# A helical minibinder on a Rieske domain protein

The starting design is a 69-residue minibinder whose three helices rest against strands and an adjoining loop of the target, a Rieske domain-containing protein from an Acidobacteriota bacterium. Structures and effects on binding are all computed here, and none has been measured in an experiment.

Target sequence: MAGNYQELQAKMTWFKAATLDQLKERKKALVCIQGLDILIVYDSGTVHALENICSHEDASLFEGCIEGDDILCPLHSWRFNYKTGSCLTGDDFDLPVYKTKIVNNTIWVDVEE

Starting design: PNELTDEELEERIIYLVRIMFDASDAEADKIYDEIKKLMKKKGYNIESDDDVDDLIMKYFNKYLELAAQ

Co-folded model of the target and the binder:
């Protein structure tokens, strides 16, 4: 525990990403943080953040469709679980996910550096 | 005196902002409310939640600067 405190505290970087009211209404939001395009998805009281650029051919997942726990790329319908980043269509195409926190009406995303 | 100095308010806000991001969602909301109260005490003009959020970013950066020393 003690060794983890020192290292982890120095690396966390939180940014304001969206409001909860906006996200409940739209189900998805796109935000640019530190040069990263981040897709934010609302699911029944939980919020998930992941890379927005499809790893296959660089299409924007924000423009795609949500089916259950998955986001479908609009270009070739590549399928990603938005909670885990797992690519269901191809091997080794998983997307990074980011920690989120809801504070009051604000969604914060941890963009680790 | 019982009142916190400006410097003591500064340090307390830095501390609360740091632990807010480690707390559960329910505790984070309580810490947020306390941060807002202290920011008003310190003399910040708070007209909306956006003002609080902007100051939280400022104070989190202050925490990171202190932690790097």

Binder helix 1 places Met20 against the target's Val103 and Phe21 against its Trp14 and Trp108. The backbone of Ala23, in the following loop, hydrogen-bonds to target Lys101. From helix 2, Asp25 forms a salt bridge with that lysine, while Asp29 and Tyr32 meet the target's Val103–Asn104 segment. Helix 3 presents Asp49 to target Asn104, Asp50 and Asp53 to target Lys16, and Ile56, Met57 and Phe60 to a largely aromatic surface made of the target's Met12, Trp14, Phe15 and Trp108.

Each variant is made from the running best, initially this design, and compared with it. All mutations are in the binder.

## Around the target's Asn104 loop and tryptophans

Under Ala28Leu/Asp29Tyr, predicted affinity for the target falls sharply. In helix 2, Ala28 only grazes target Lys101 and Val103, and Asp29 hydrogen-bonds to the backbone of target Asn104. The variant has no reliable pose. Two larger side chains may crowd this close approach, though their effects cannot be separated.

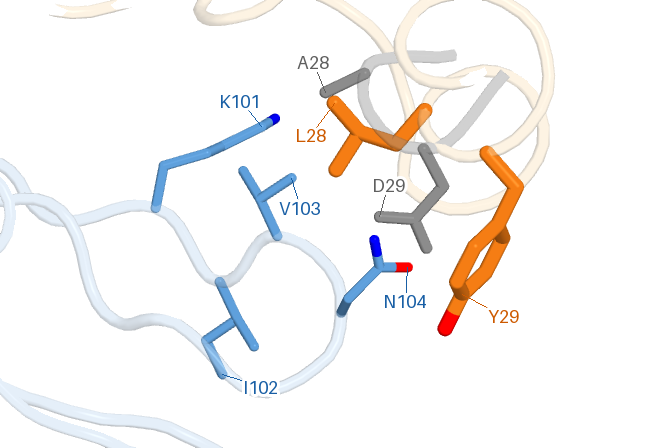
Ala28Leu/Asp29Tyr beside target Lys101, Ile102, Val103 and Asn104, with old side chains gray, new ones orange and target residues blue. These views use one predicted model apiece and draw its polar contacts as dashes; the description keeps to bonds found in a majority of the models.

In the calculations, Asn45Asp appears to be neutral. This loop position makes no lasting contact with the target as either amide or carboxylate, so the added charge has no evident partner. The starting design remains the running best.

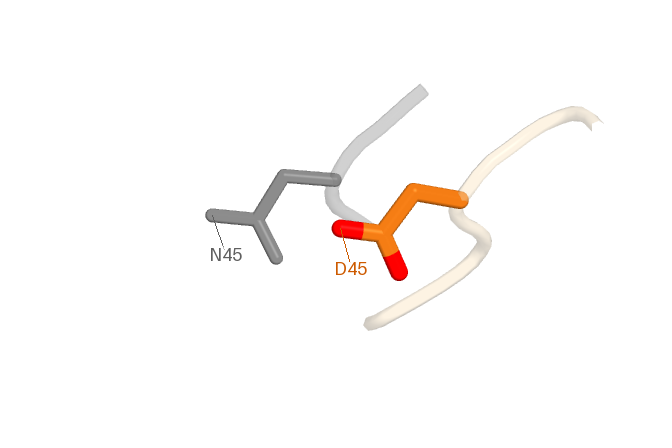
Asn45Asp, with no target residue near enough to be drawn.

Applied to the running best, Asp49Lys/Ile56Leu strongly disfavors predicted binding. Asp49 hydrogen-bonds to target Asn104 and Ile56 rests on target Trp108, but the variant cannot be placed with confidence. Either the charge reversal or the shifted branch point of the hydrophobic side chain could be responsible.

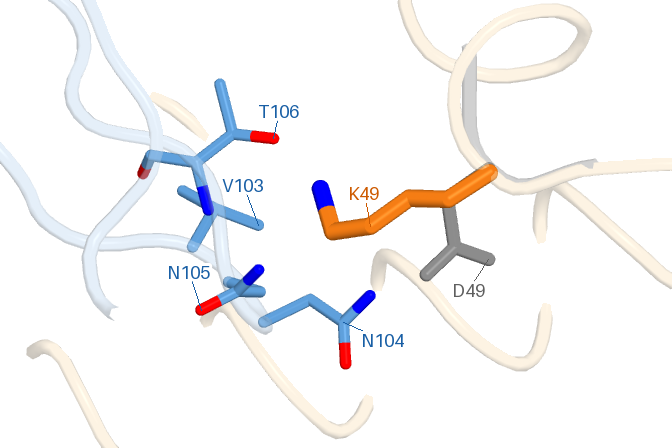
Asp49Lys, with the variant laid onto the earlier pose, near target Val103, Asn104, Asn105 and Thr106.

With Phe21Pro/Asp29Lys, modelled affinity drops steeply. The mutations remove the ring that lies against target Trp14 and Trp108 and the carboxylate that engages the backbone of target Asn104, and no dependable pose emerges. Proline also lacks a backbone NH and may distort the end of helix 1.

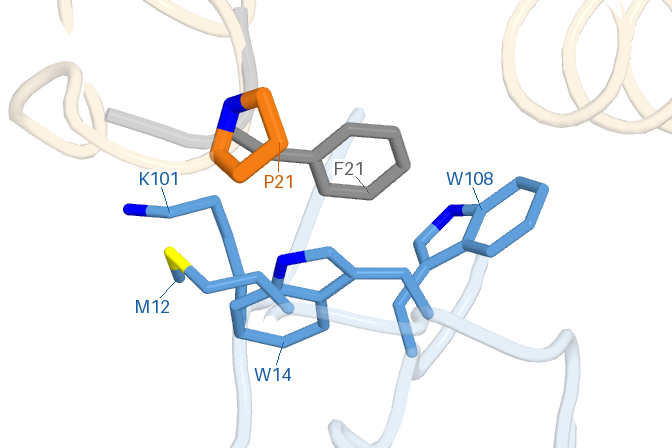
Phe21Pro, with the variant laid onto the earlier pose, near target Met12, Trp14, Lys101 and Trp108.

## Helix 3 opposite target Lys16

As modelled, Asp29Val/Asp53Val appears to compromise binding. Asp53 lies against the target's Lys16, Thr106 and Trp108, forming a salt bridge with the lysine and a hydrogen bond with the threonine. A valine side chain can make neither bond, nor replace that of Asp29. The pose becomes uncertain, plausibly because two polar contacts go at once.

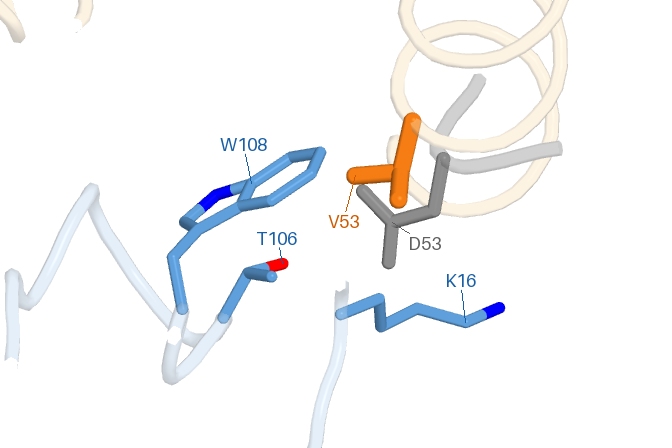
Asp53Val beside target Lys16, Thr106 and Trp108.

Introduced alone, Asp53Tyr is predicted to disfavor binding heavily. The short carboxylate that sat between target Lys16 and Thr106 becomes a bulky ring, and the variant finds no convincing placement. A shortage of room is a reasonable inference, although the charge is lost too.

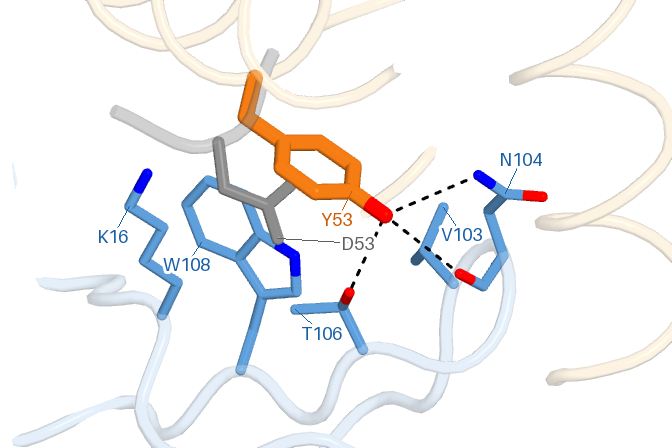
Asp53Tyr amid target Lys16, Val103, Asn104, Thr106 and Trp108.

## The nonpolar contacts at target Val103 and Trp108

Under Met20Ile/Phe21Val, computed affinity goes down. The binder adopts a different pose: Ile20 lies against target Tyr5 and makes a backbone hydrogen bond to it, while Val21 only brushes target Tyr5, Met12 and Trp108. These shorter, β-branched residues apparently cannot maintain the original packing on the target's Val103 and two tryptophans.

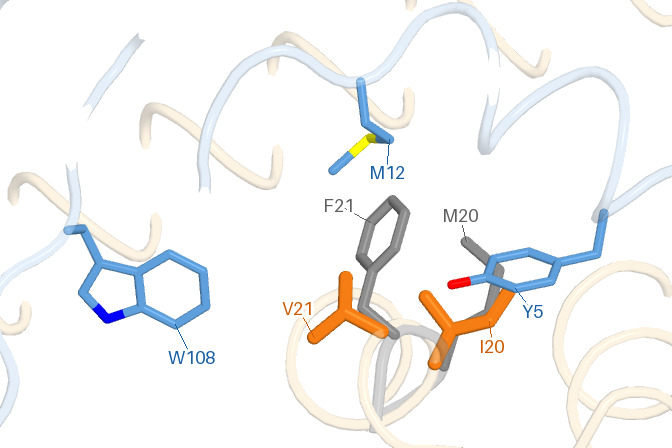
Met20Ile/Phe21Val, with the old binder laid onto the new pose, near target Tyr5, Met12 and Trp108.

By prediction, Tyr32Arg appears to weaken binding. Tyr32 covers target Val103 and Asn104, whereas the arginine keeps only the valine contact. Elsewhere, binder Ala28 settles against that valine, and the salt bridge to target Lys16 passes from Asp53 to Asp54. Losing the asparagine contact may account for the decline.

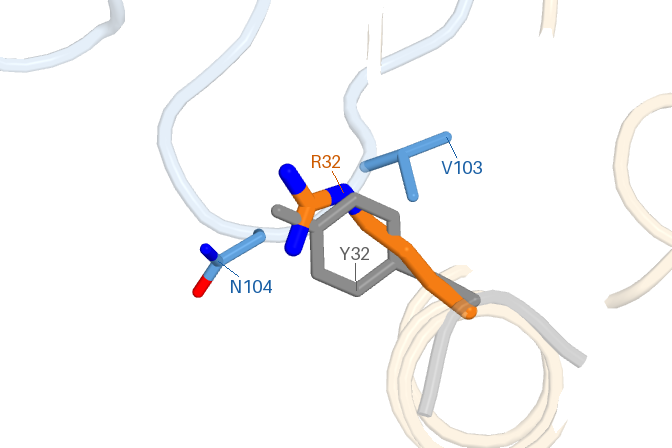
Tyr32Arg beside target Val103 and Asn104.

Applied to the running best, Phe21Tyr greatly disfavors modelled binding. The only addition is a hydroxyl on the ring that meets target Trp14 and Trp108, yet the variant has no trustworthy pose. The pocket probably offers too little space, or no partner for a buried polar group.

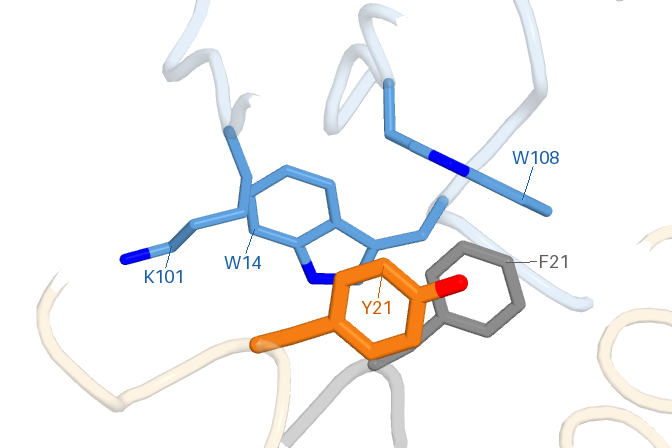
Phe21Tyr beside target Trp14, Lys101 and Trp108.

With Ile56Gln/Tyr63Ile, expected affinity falls a long way. Ile56 offers a hydrocarbon surface to target Trp108, while Tyr63, farther along helix 3, has no persistent target contact. The variant's pose is unresolved. A polar amide against the indole is the likelier cause, but Tyr63Ile could also disturb the binder's fold. The starting design is still the running best.

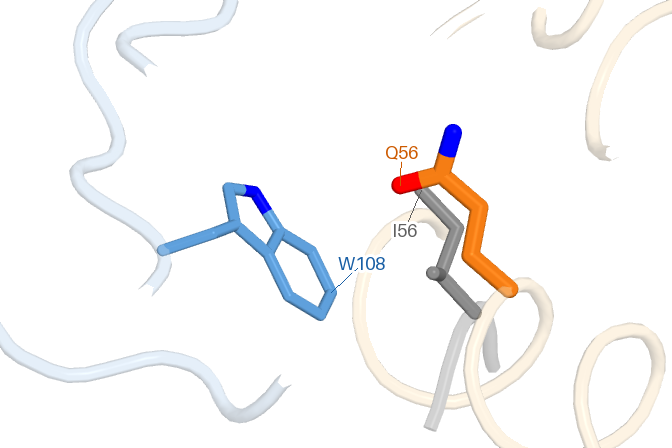
Ile56Gln beside target Trp108.

## The target's strand edge and polar rim

In the model, Met57Gln/Phe60Tyr appears to boost binding. Gln57 keeps the methionine's contacts with target Phe15 and Trp108 and adds hydrogen bonds to the backbone of target Trp14 and Lys16. Tyr60 stays on target Trp14, trades packing on Met12 for Thr13, and hydrogen-bonds to the Met12 backbone. Binder Asp54 also takes over the Lys16 salt bridge from Asp53.

An exposed strand edge offers backbone donors and acceptors, and both new side chains seem to satisfy them while preserving packing. Neither can be credited alone. The pair is carried forward as the running best.

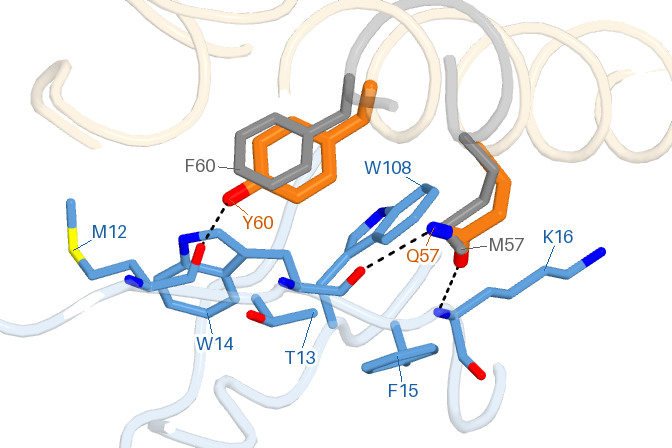
Met57Gln/Phe60Tyr along target Met12, Thr13, Trp14, Phe15, Lys16 and Trp108.

Added to that design, Asp53Ser favors predicted binding and is kept. Serine still lies against target Lys16 and Thr106, but hydrogen-bonds to the lysine where the aspartate bonded to the threonine. With binder Asp50 and Asp54 already pairing with Lys16, another carboxylate may be superfluous. Together with the tyrosine and valine variants, this suggests a site suited to a small polar residue.

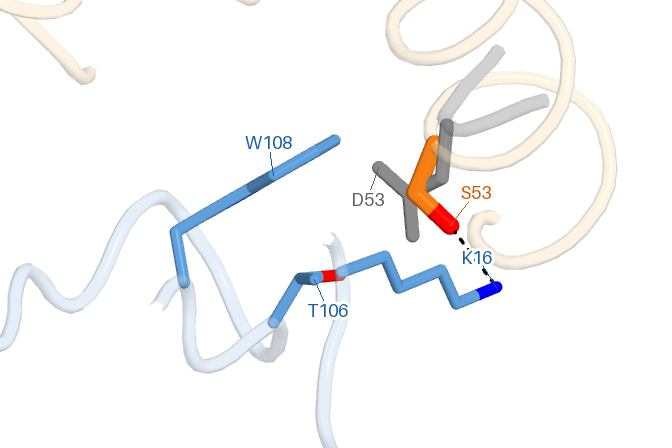
Asp53Ser beside target Lys16, Thr106 and Trp108.

Under Asp29Ser/Tyr32Glu, modelled affinity goes up. Ser29 preserves the hydrogen bond to the backbone of target Asn104, adds one through its own backbone, and nestles against that residue. Glu32 still touches target Val103 and now hydrogen-bonds to Asn104. Binder Asp25 gains packing on target Lys101 and Ile102 and a bond to the Ile102 backbone, while Asp49 lets go of Asn104.

The smaller side chains may let helix 2 sit closer, although their shares in the gain are unknown. Both join the running best.

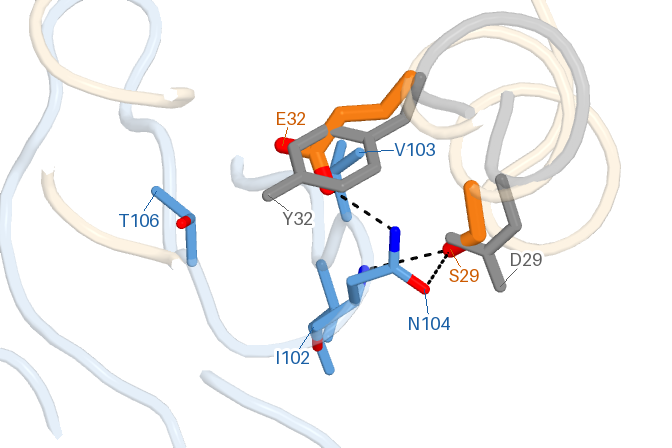
Asp29Ser/Tyr32Glu beside target Ile102, Val103, Asn104 and Thr106.

## Along helix 3, from its tip to target Lys16

As computed, Arg18Lys/Leu64Lys appears to be neutral. Position 18, in helix 1, has no regular target contact with either residue. Leu64 skims target Met12 and Thr13, whereas Lys64 hydrogen-bonds to the backbone of target Ala10 and Met12. Such bonds from a flexible, exposed lysine may gain little over bonds to water. The pair is not retained.

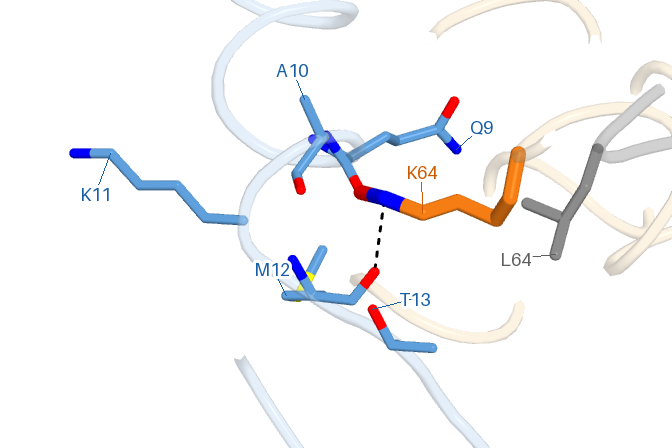
Leu64Lys near target Gln9, Ala10, Lys11, Met12 and Thr13.

Applied to the running best, Ala23Asp/Gln57Leu severely disfavors computed binding. Leu57 gives up the glutamine's backbone bonds to target Trp14 and Lys16 and its packing on Phe15, and hardly reaches Trp108. Asp23 loses the alanine's backbone bond to target Lys101, and forms no salt bridge despite its charge. Binder Asp25 loses its recently gained contacts, though Tyr60 now rests on target Met12. Both sides of the interface loosen, so either mutation may contribute.

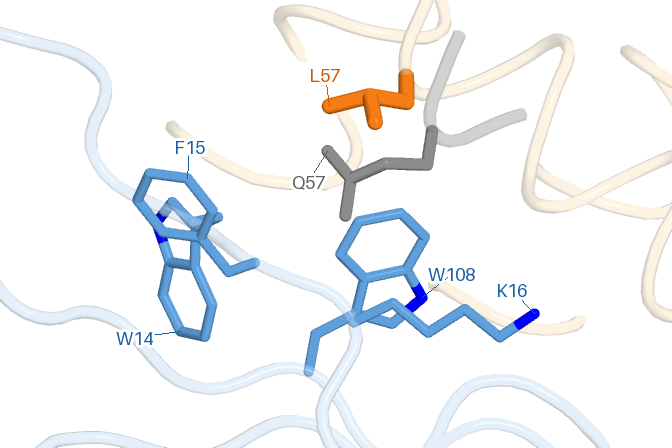
Gln57Leu beside target Trp14, Phe15, Lys16 and Trp108.

With Tyr63Phe, predicted affinity holds steady. Neither ring engages the target consistently, so the hydroxyl seems dispensable here. The running best keeps its tyrosine.

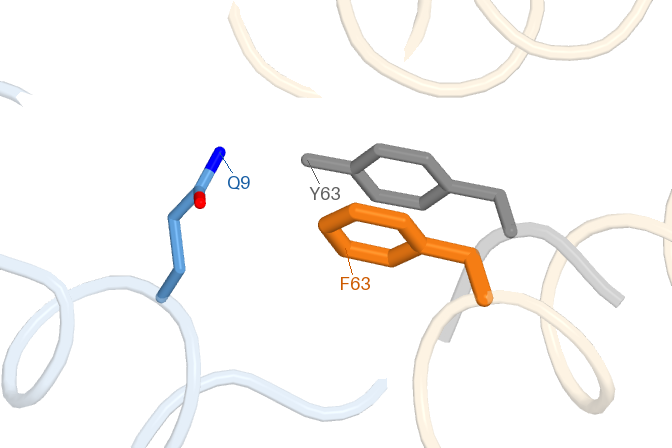
Tyr63Phe near target Gln9.

In the calculations, Ile56Phe/Gln57Leu appears to compromise binding badly. A larger ring replaces the isoleucine on target Trp108, the amide that bonds to the strand edge disappears, and no credible pose remains. Both variants containing Leu57 fare poorly, which is consistent with a role for that amide, but neither isolates it.

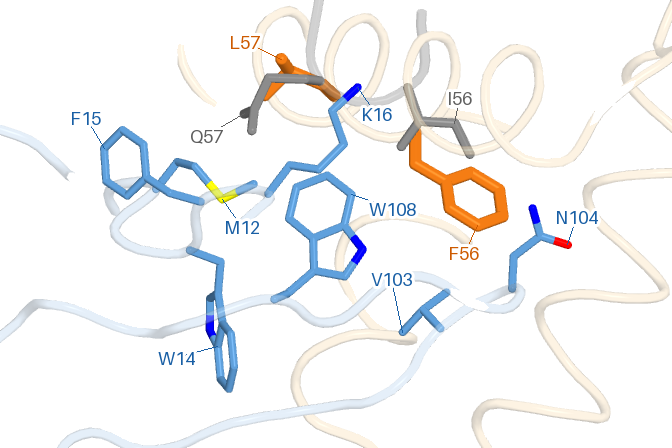
Ile56Phe/Gln57Leu amid target Met12, Trp14, Phe15, Lys16, Val103, Asn104 and Trp108.

Applied to the running best, Ser53Arg is predicted to disfavor binding strongly. Arginine touches target Lys16, Thr106 and Trp108 but lacks the serine's hydrogen bond, and it brings positive charge next to the lysine. Binder Tyr60 also loses its bonds to the backbone of target Met12 and Trp14, suggesting that bulk at position 53 displaces helix 3.

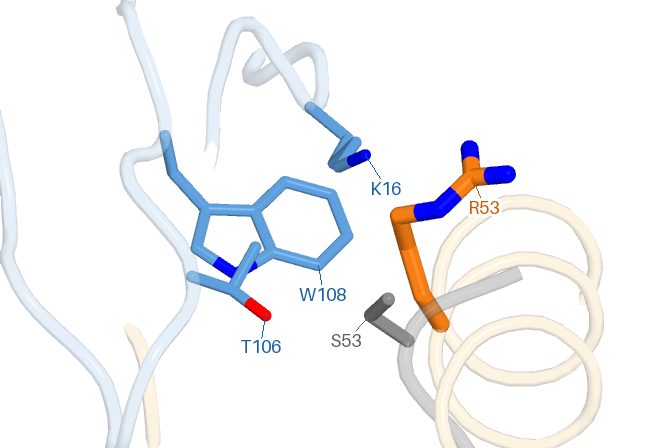
Ser53Arg beside target Lys16, Thr106 and Trp108.

## The assembled interface

The best design overall carries Asp29Ser/Tyr32Glu/Asp53Ser/Met57Gln/Phe60Tyr. Its predicted binding is far better than that of the starting design, and its interface is modelled with confidence.

Final design: PNELTDEELEERIIYLVRIMFDASDAEASKIEDEIKKLMKKKGYNIESDDDVSDLIQKYYNKYLELAAQ

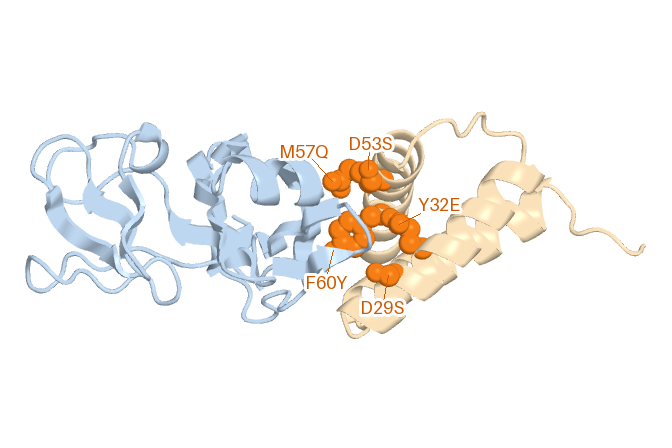
The final complex, with the target pale blue, the binder pale orange and the side chains that differ from the start as orange spheres.

## What this target wants from a binder

The predictions favor a nonpolar center: binder Phe21 on target Trp14 and Trp108, Ile56 on Trp108, and Met20 on Val103. Even an added hydroxyl at position 21 is disfavored. Every variant altering position 20 or 56 also does worse, though always alongside another mutation.

Around that center, they favor side chains that both pack and hydrogen-bond. Binder Gln57 and Tyr60 engage the target backbone from Met12 to Lys16, and Ser29 and Glu32, joined by Asp33, engage target Asn104. Position 53 is best small and polar, with nearby Asp50 and Asp54 supplying the charge for target Lys16. Binder Asp25 and the backbone of Ala23 hold target Lys101.

The changes to avoid, by these predictions, are bulk or positive charge at position 53, arginine at 32 and, less certainly, large residues at 28 and 29 or leucine at 57. The neutral variants at positions 18, 45, 63 and 64 suggest little to gain at the periphery, even where new hydrogen bonds form.